The target is a DUF4258 domain-containing protein from Candidatus Methanoperedens nitroreducens.

Target sequence: MDFDCSQHAEMKLKERKISKSEAEDIIKNPESVFLDIETGNLVAVGERKSRPGHRLIIVYSSGERIKLITVIDTSRMEIIKMREKRGRWVRIK

Starting nanobody, numbered sequentially along the chain: QVQLQESGGGLVQAGGSLRLSCAASGQTFSIKYMGWFRQAPGKEREFVALINIAKGTPYYADSVQGRFTISRDNAETTVYLQMNSLKPEDTAVYYCAAPVYSRTSPGEIIYYWGQGTQVTVSS

The two are predicted to dock like this:
């Protein structure tokens, strides 16, 4: 799977000490996936195995190459549910 | 302001095929995505497929990937769902859907729904 990262996503990965392989693993095998119908971006959610109790929310675009847009590390499941409920997200997985 | 009209449901043997159609009418310029959800008795409505009308990019639930194909006809704002290799677990009411981001309730999706069409797959 070929990956690109936005400058913003690279900054977030560094800040949270998240490797690109962690993000890639979640995109390949996510707990859930959403479509943001306003932007067309995909959102993968999965457990962060290196940090138990945490989840990564990975915003990416798909095409010939996957481009990471941003990453959020959270231990609070209500943040994920609130974004889904309020959100322009359609659950597709 | 948008109406969705499905057609093409019915009874089919397992392994068979059906093709659903959904035509949109009214103020369709706001529709960026169209597709199908389905609801089996006693279950919640679940995502089946969506297509980006402008780009033609399709999205599928894992359970139908490789068996169902969504396509669109931009001239008439119509989408089609070709359902092949049907299984009894595909039995459901299939609803055409157009999720639209609400301008009057920021951060909220409003769904336009069709009336639903029954698909029954017998073993």
């Amino acid at each position: 799977m070929d990956f690109d990262c936005s400058q913003h996503a690279e900054m977030k990965l560094k800040e949270r000490k998240i490797s690109k392989s962690e993000a890639e693993d979640i995109i390949k095998n996510p707990e859930s996936v959403f479509l943001d119908i306003e932007t067309g971006n995909l959102v993968a959610v999965g457990e962060r195995k290196s940090r138990p109790g945490h989840r990564l929310i990975i915003v990416y675009s798909s095409g010939e190459r996957i481009k990471l847009i941003t990453v959020i590390d959270t231990s609070r499941m209500e943040i994920i549910k609130m974004r889904e409920k309020r959100g322009r997200w359609v659950r597709i997985k | 302001q948008v109406q969705l009209q499905e057609s093409g449901g019915g009874l089919v043997q397992a392994g068979g095929s059906l093709r659903l159609s959904c035509a949109a009418s009214g103020q369709t310029f706001s529709i960026k995505y169209m597709g199908w959800f389905r609801q089996a008795p006693g279950k919640e409505r679940e995502f089946v497929a969506l297509i980006n009308i402008a780009k033609g990019t399709p999205y599928y639930a894992d359970s139908v990937q490789g068996r169902f194909t969504i396509s669109r006809d931009n001239a008439e704002t119509t989408v089609y769902l070709q359902m092949n290799s049907l299984k009894p677990e595909d039995t459901a009411v299939y609803y055409c859907a157009a999720p639209v981001y609400s301008r009057t309730s920021p951060g909220e999706i409003i769904y336009y729904w069709g009336q639903g069409t029954q698909v029954t797959v017998s073993s």

Every structure here is modelled, and each reported effect rests on a computed assessment of the interface, not a measurement.

## Mutant 1: Y33->S, P99->F

The binder's Y33 (CDR1) packs against target L35 and I37, and its P99 (CDR3) against target V90. Changing both sharply reduces predicted binding, and no reliable pose emerges. Serine may leave a gap, or phenylalanine may crowd the loop. The starting design remains the parent sequence, the one each mutant is built from and compared with.

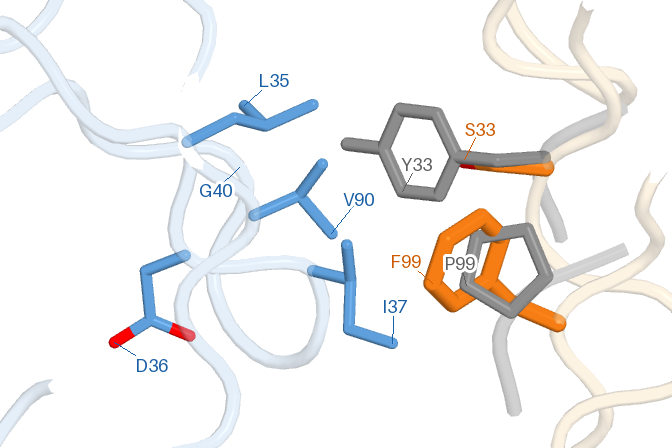
Y33->S and P99->F overlaid on the parent pose near target L35, I37 and V90, with old side chains gray, new ones orange and target residues blue. Throughout, dashed lines are the polar contacts of just the one model drawn; the text follows the consensus of the predictions, so the two can differ.

## Mutant 2: Y59->T, E108->P

Y59 (CDR2) lies against target L35, L42 and I92, while E108 (CDR3) has no consistent contact. Predicted binding is reduced. The nanobody docks differently, with T59 on target I37 and V90, and P108 on target M1, I27, K28 and I66. Losing the broad tyrosine ring may undermine the original pose, though proline could also reshape CDR3.

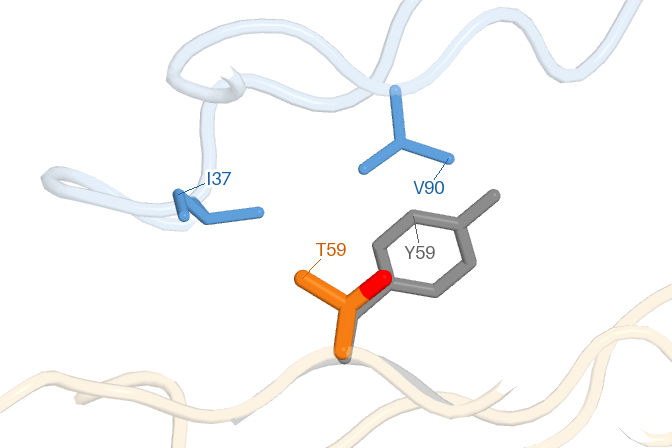
Y59->T near target I37 and V90, with the old binder overlaid on the new pose.

## Mutant 3: P99->I, E108->Q

P99 rests on target V90, and E108 has no regular partner. The result is a large reduction in predicted binding, with no dependable pose. Since Q108 is a mild substitution, I suspect the loss of proline's backbone constraint.

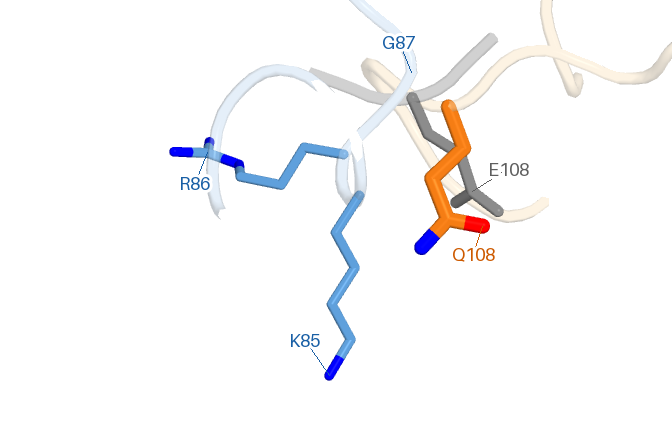
E108->Q beside target K85, R86 and G87.

## Mutant 4: K32->L, Y33->F

In CDR1, K32 grazes target I37 and E38, and Y33 covers target L35 and I37. Predicted binding is greatly reduced. The pose shifts, putting F33 on target I92 and leaving L32 without a steady partner. Binder D62 loses its salt bridge to target K93, and P99 and Y101 lose their packing. The tyrosine hydroxyl might help position the binder, but the contacts don't show how.

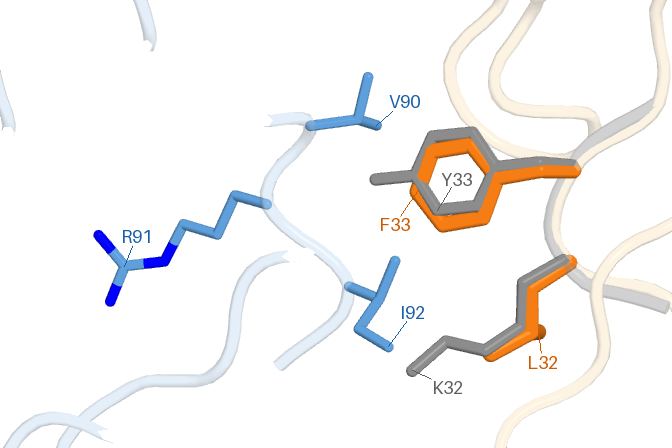
Y33->F and K32->L with target V90, R91 and I92, the old binder overlaid on the new pose.

## Mutant 5: Y101->R, Y111->W

Both sit in CDR3, Y101 against target R88 and Y111 just reaching target V90. Predicted binding is improved, and this becomes the parent sequence. R101 forms a salt bridge with target E38, while W111 packs on target G87 and V90 and hydrogen bonds to the G87 backbone. Binder P99 now meets target I37 instead of V90. Charge pairing and a larger ring could both contribute.

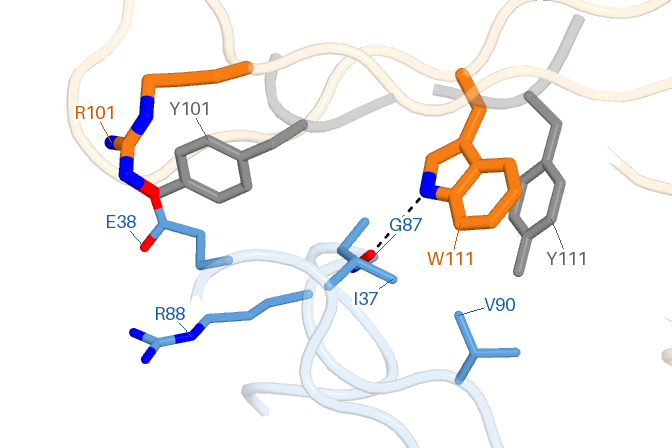
Y101->R and Y111->W among target E38, G87, R88 and V90.

## Mutant 6: K32->S, P99->E

K32 brushes target I37 and E38, and P99 sits on I37. This pair leaves predicted binding much reduced, and the pose is uncertain. A carboxylate is probably a poor replacement for proline beside a hydrophobic residue and near acidic E38.

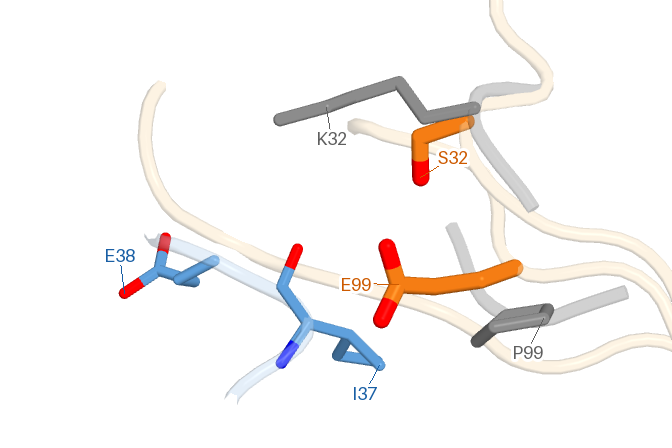
K32->S and P99->E overlaid on the parent pose beside target I37 and E38.

## Mutant 7: Y33->R, I109->Q

Y33 contacts target L35 and I37, and I109 (CDR3) contacts target I37, G87 and R88. Predicted binding is reduced. R33 keeps I37 and hydrogen bonds to its backbone but gives up L35. Q109 retains its packing and adds hydrogen bonds to target E38 and the R86 backbone. The new polar contacts apparently don't repay the lost hydrophobic surface.

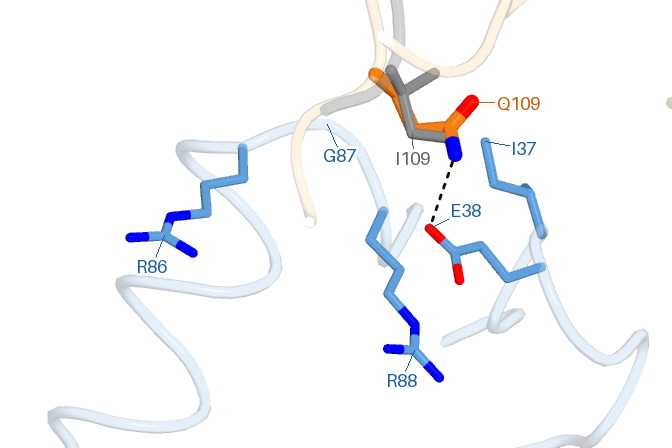
I109->Q with target I37, E38, R86, G87 and R88.

## Mutant 8: Y33->S, I109->V

The same two residues, which share target I37, are now made smaller. Again predicted binding is reduced. V109 keeps its neighbours and gains a backbone hydrogen bond with target R86, but S33 makes no lasting contact, and binder R101 packs less against target E38. The missing aromatic ring is the likelier cause.

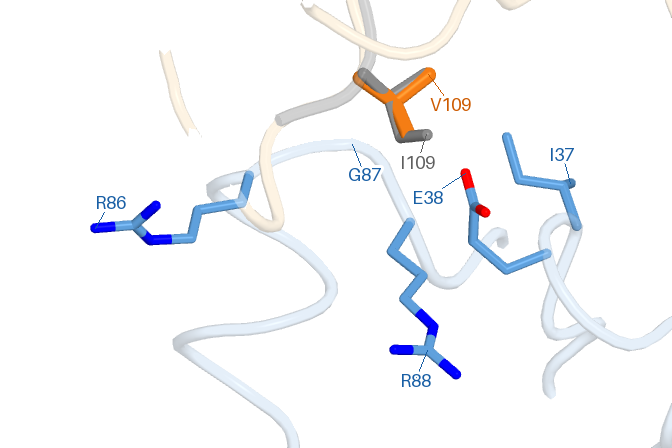
I109->V with target I37, R86, G87 and R88.

## Mutant 9: K32->L, E108->L

K32 only skims target I37 and E38, and E108 has no stable contact. With two leucines, predicted binding is improved, and both are carried into the parent sequence. L32 packs on target I37 and L108 on target R86, while binder P106 and I109 gain backbone hydrogen bonds to R86. Leucine plausibly suits both I37 and the arginine's aliphatic stem. L32 also appeared in mutant 4, which points to F33 as the problem there.

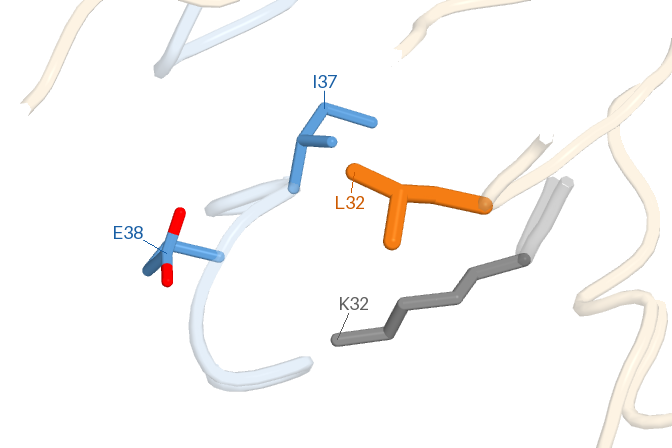
K32->L beside target I37 and E38.

## Mutant 10: G107->D, L108->E

In CDR3, G107 lightly touches target R86 and L108 packs against it. The two acids reduce predicted binding. Both touch R86, but neither forms a salt bridge. Binder P106 loses its hydrogen bond to R86, and W111 its packing on target G87. This arginine seems better served by shape than by opposite charge.

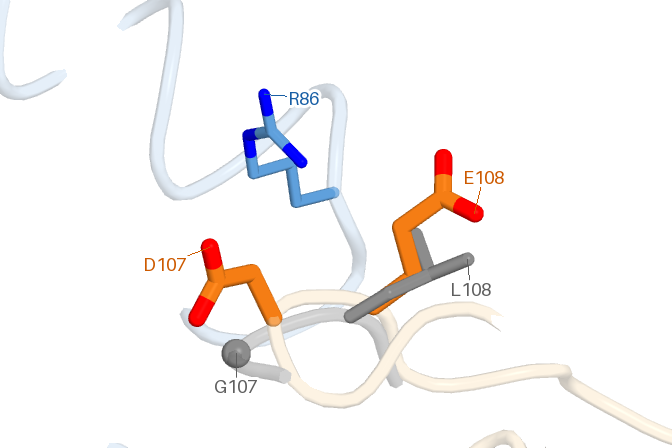
G107->D and L108->E around target R86.

## Mutant 11: A54->K, G107->D

A54 (CDR2) has no steady contact, and G107 sits at the edge of target R86. Predicted binding is essentially unchanged, so the parent sequence stays. K54 finds no partner, and a backbone hydrogen bond from D107 to R86 replaces the one from P106. Since D107 is tolerated here, L108->E probably caused the drop in mutant 10.

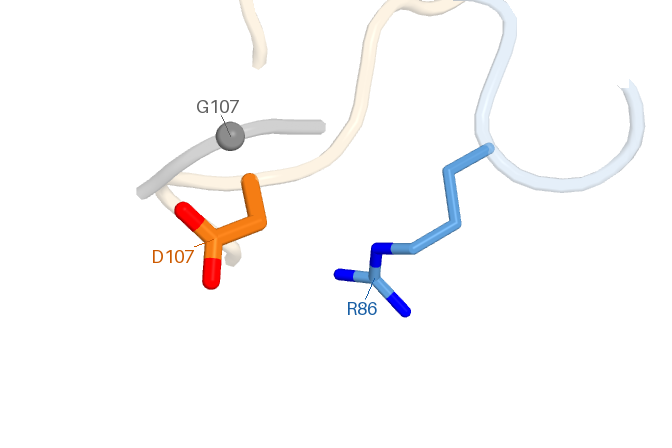
G107->D next to target R86.

## Mutant 12: Y33->A, Y59->S

Both tyrosines lie on target L35, and Y33 also covers target I37. Predicted binding is heavily reduced. A33 has no consistent contact and S59 hardly reaches L35. Binder K55 gains a hydrogen bond to the target T39 backbone, but that is probably small compensation for uncovering the hydrophobic patch.

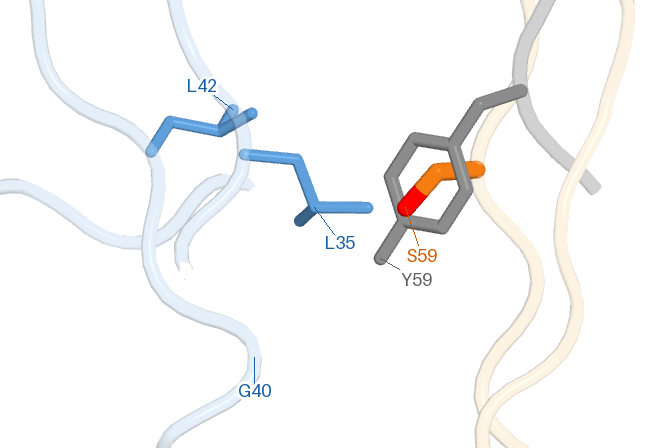
Y59->S near target L35, G40 and L42.

## Mutant 13: S105->N, I109->V

S105 (CDR3) grazes target R86. I109 packs on target I37, G87 and R88 and pairs with the R86 backbone. Predicted binding comes out about the same, and neither change is kept. N105 adds a hydrogen bond to R86, and V109 preserves all of isoleucine's contacts. That supports blaming S33 in mutant 8.

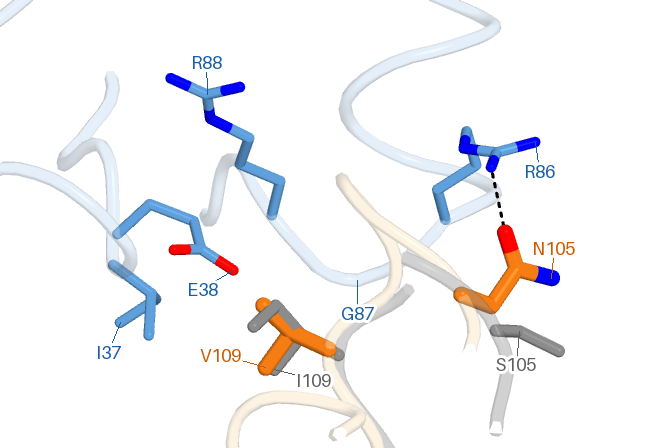
S105->N and I109->V with target I37, R86, G87 and R88.

## Mutant 14: L32->T, G107->I

L32 rests on target I37, and G107 is just in reach of target R86. A steep reduction in predicted binding follows. T32 loses I37. I107 packs on R86, but the P106 hydrogen bond goes, along with some R101 and W111 packing. Threonine may be too short, and branched isoleucine may distort the loop.

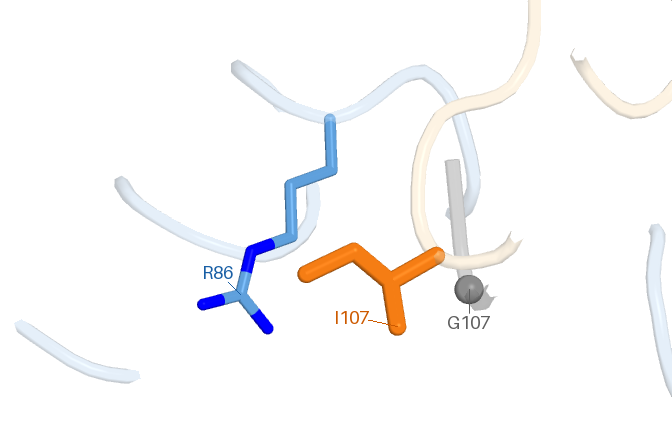
G107->I against target R86.

## Mutant 15: P99->D, I109->V

P99 and I109 both contact target I37, with I109 also along target R86 to R88. Predicted binding is severely reduced, and no trustworthy pose is found. V109 was tolerated in mutant 13, so D99 is the likely cause, perhaps by loosening the loop and putting charge against I37.

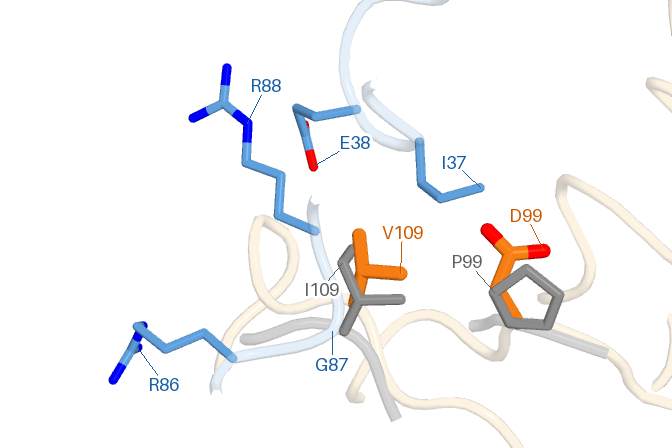
P99->D and I109->V overlaid on the parent pose near target I37, E38 and R88.

## Mutant 16: P99->Y, G107->E

P99 packs on target I37, and G107 brushes target R86. Here predicted binding is strongly reduced. Y99 keeps I37 and hydrogen bonds to target E38, while E107 has no steady partner. Binder L32 and R101 lose packing, and P106 its hydrogen bond. The bulky ring may displace its neighbours, though E107 could contribute.

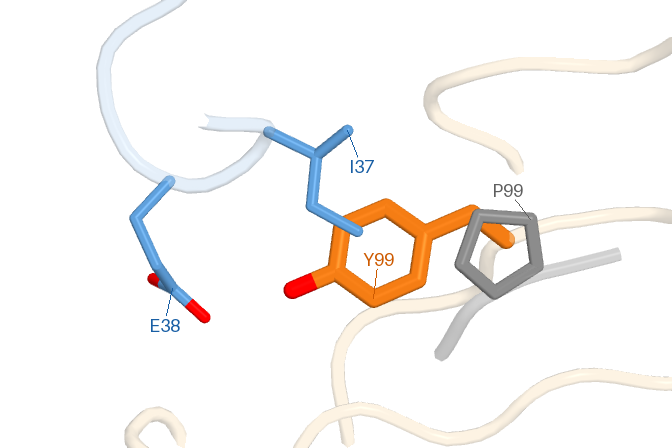
P99->Y beside target I37 and E38.

## Mutant 17: L32->A, Y59->F

L32 contacts target I37, and Y59 contacts target L35. The mutant shows reduced predicted binding. A32 no longer reaches I37. F59 packs on target L35 and L42, but binder D62 loses its salt bridge to target K93, and binder F37 comes off target V90. Either the shorter side chain or the missing hydroxyl could be responsible.

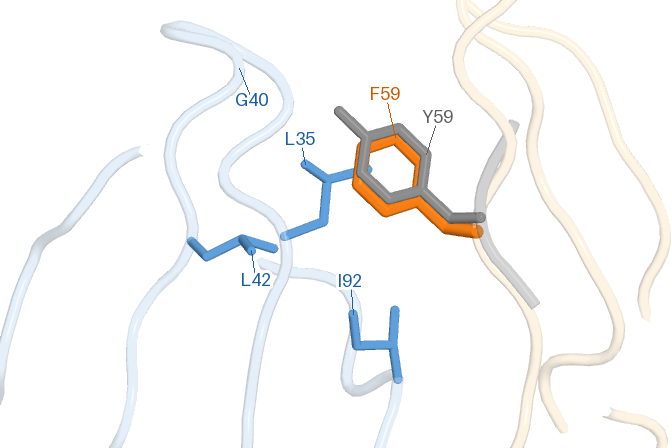
Y59->F among target L35, G40, L42 and I92.

## What the predictions favor

The best design is mutant 9, which carries K32->L, Y101->R, E108->L and Y111->W. Its interface is confidently modelled, and its predicted binding is improved over the start.

Final sequence: QVQLQESGGGLVQAGGSLRLSCAASGQTFSILYMGWFRQAPGKEREFVALINIAKGTPYYADSVQGRFTISRDNAETTVYLQMNSLKPEDTAVYYCAAPVRSRTSPGLIIWYWGQGTQVTVSS

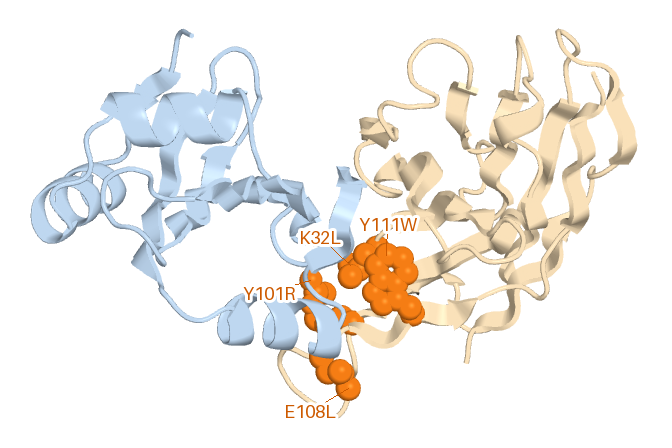
The final complex, with the target pale blue, the binder pale orange and the changed side chains as orange spheres.

The predictions favor hydrophobic cover for target L35 and I37, supplied by binder L32, Y33, Y59, P99, I109 and W111. Keep the tyrosines at 33 and 59 and the proline at 99. Every mutant replacing one fared worse, especially at 99, although each also carried a second change. Valine appears acceptable at 109.

Along target R86 and G87, the models prefer backbone hydrogen bonds, leucine at binder 108 and tryptophan at 111. Charge fits where it has a defined partner, with binder R101 on target E38 and binder D62 on target K93. Framework F37 and F47, never varied, cover target V90 and I92.

Avoid small residues at binder 32 and 33, acids at 99 and 108, and probably bulk at 107. In these predictions, extra hydrogen bonds do not make up for lost hydrophobic packing.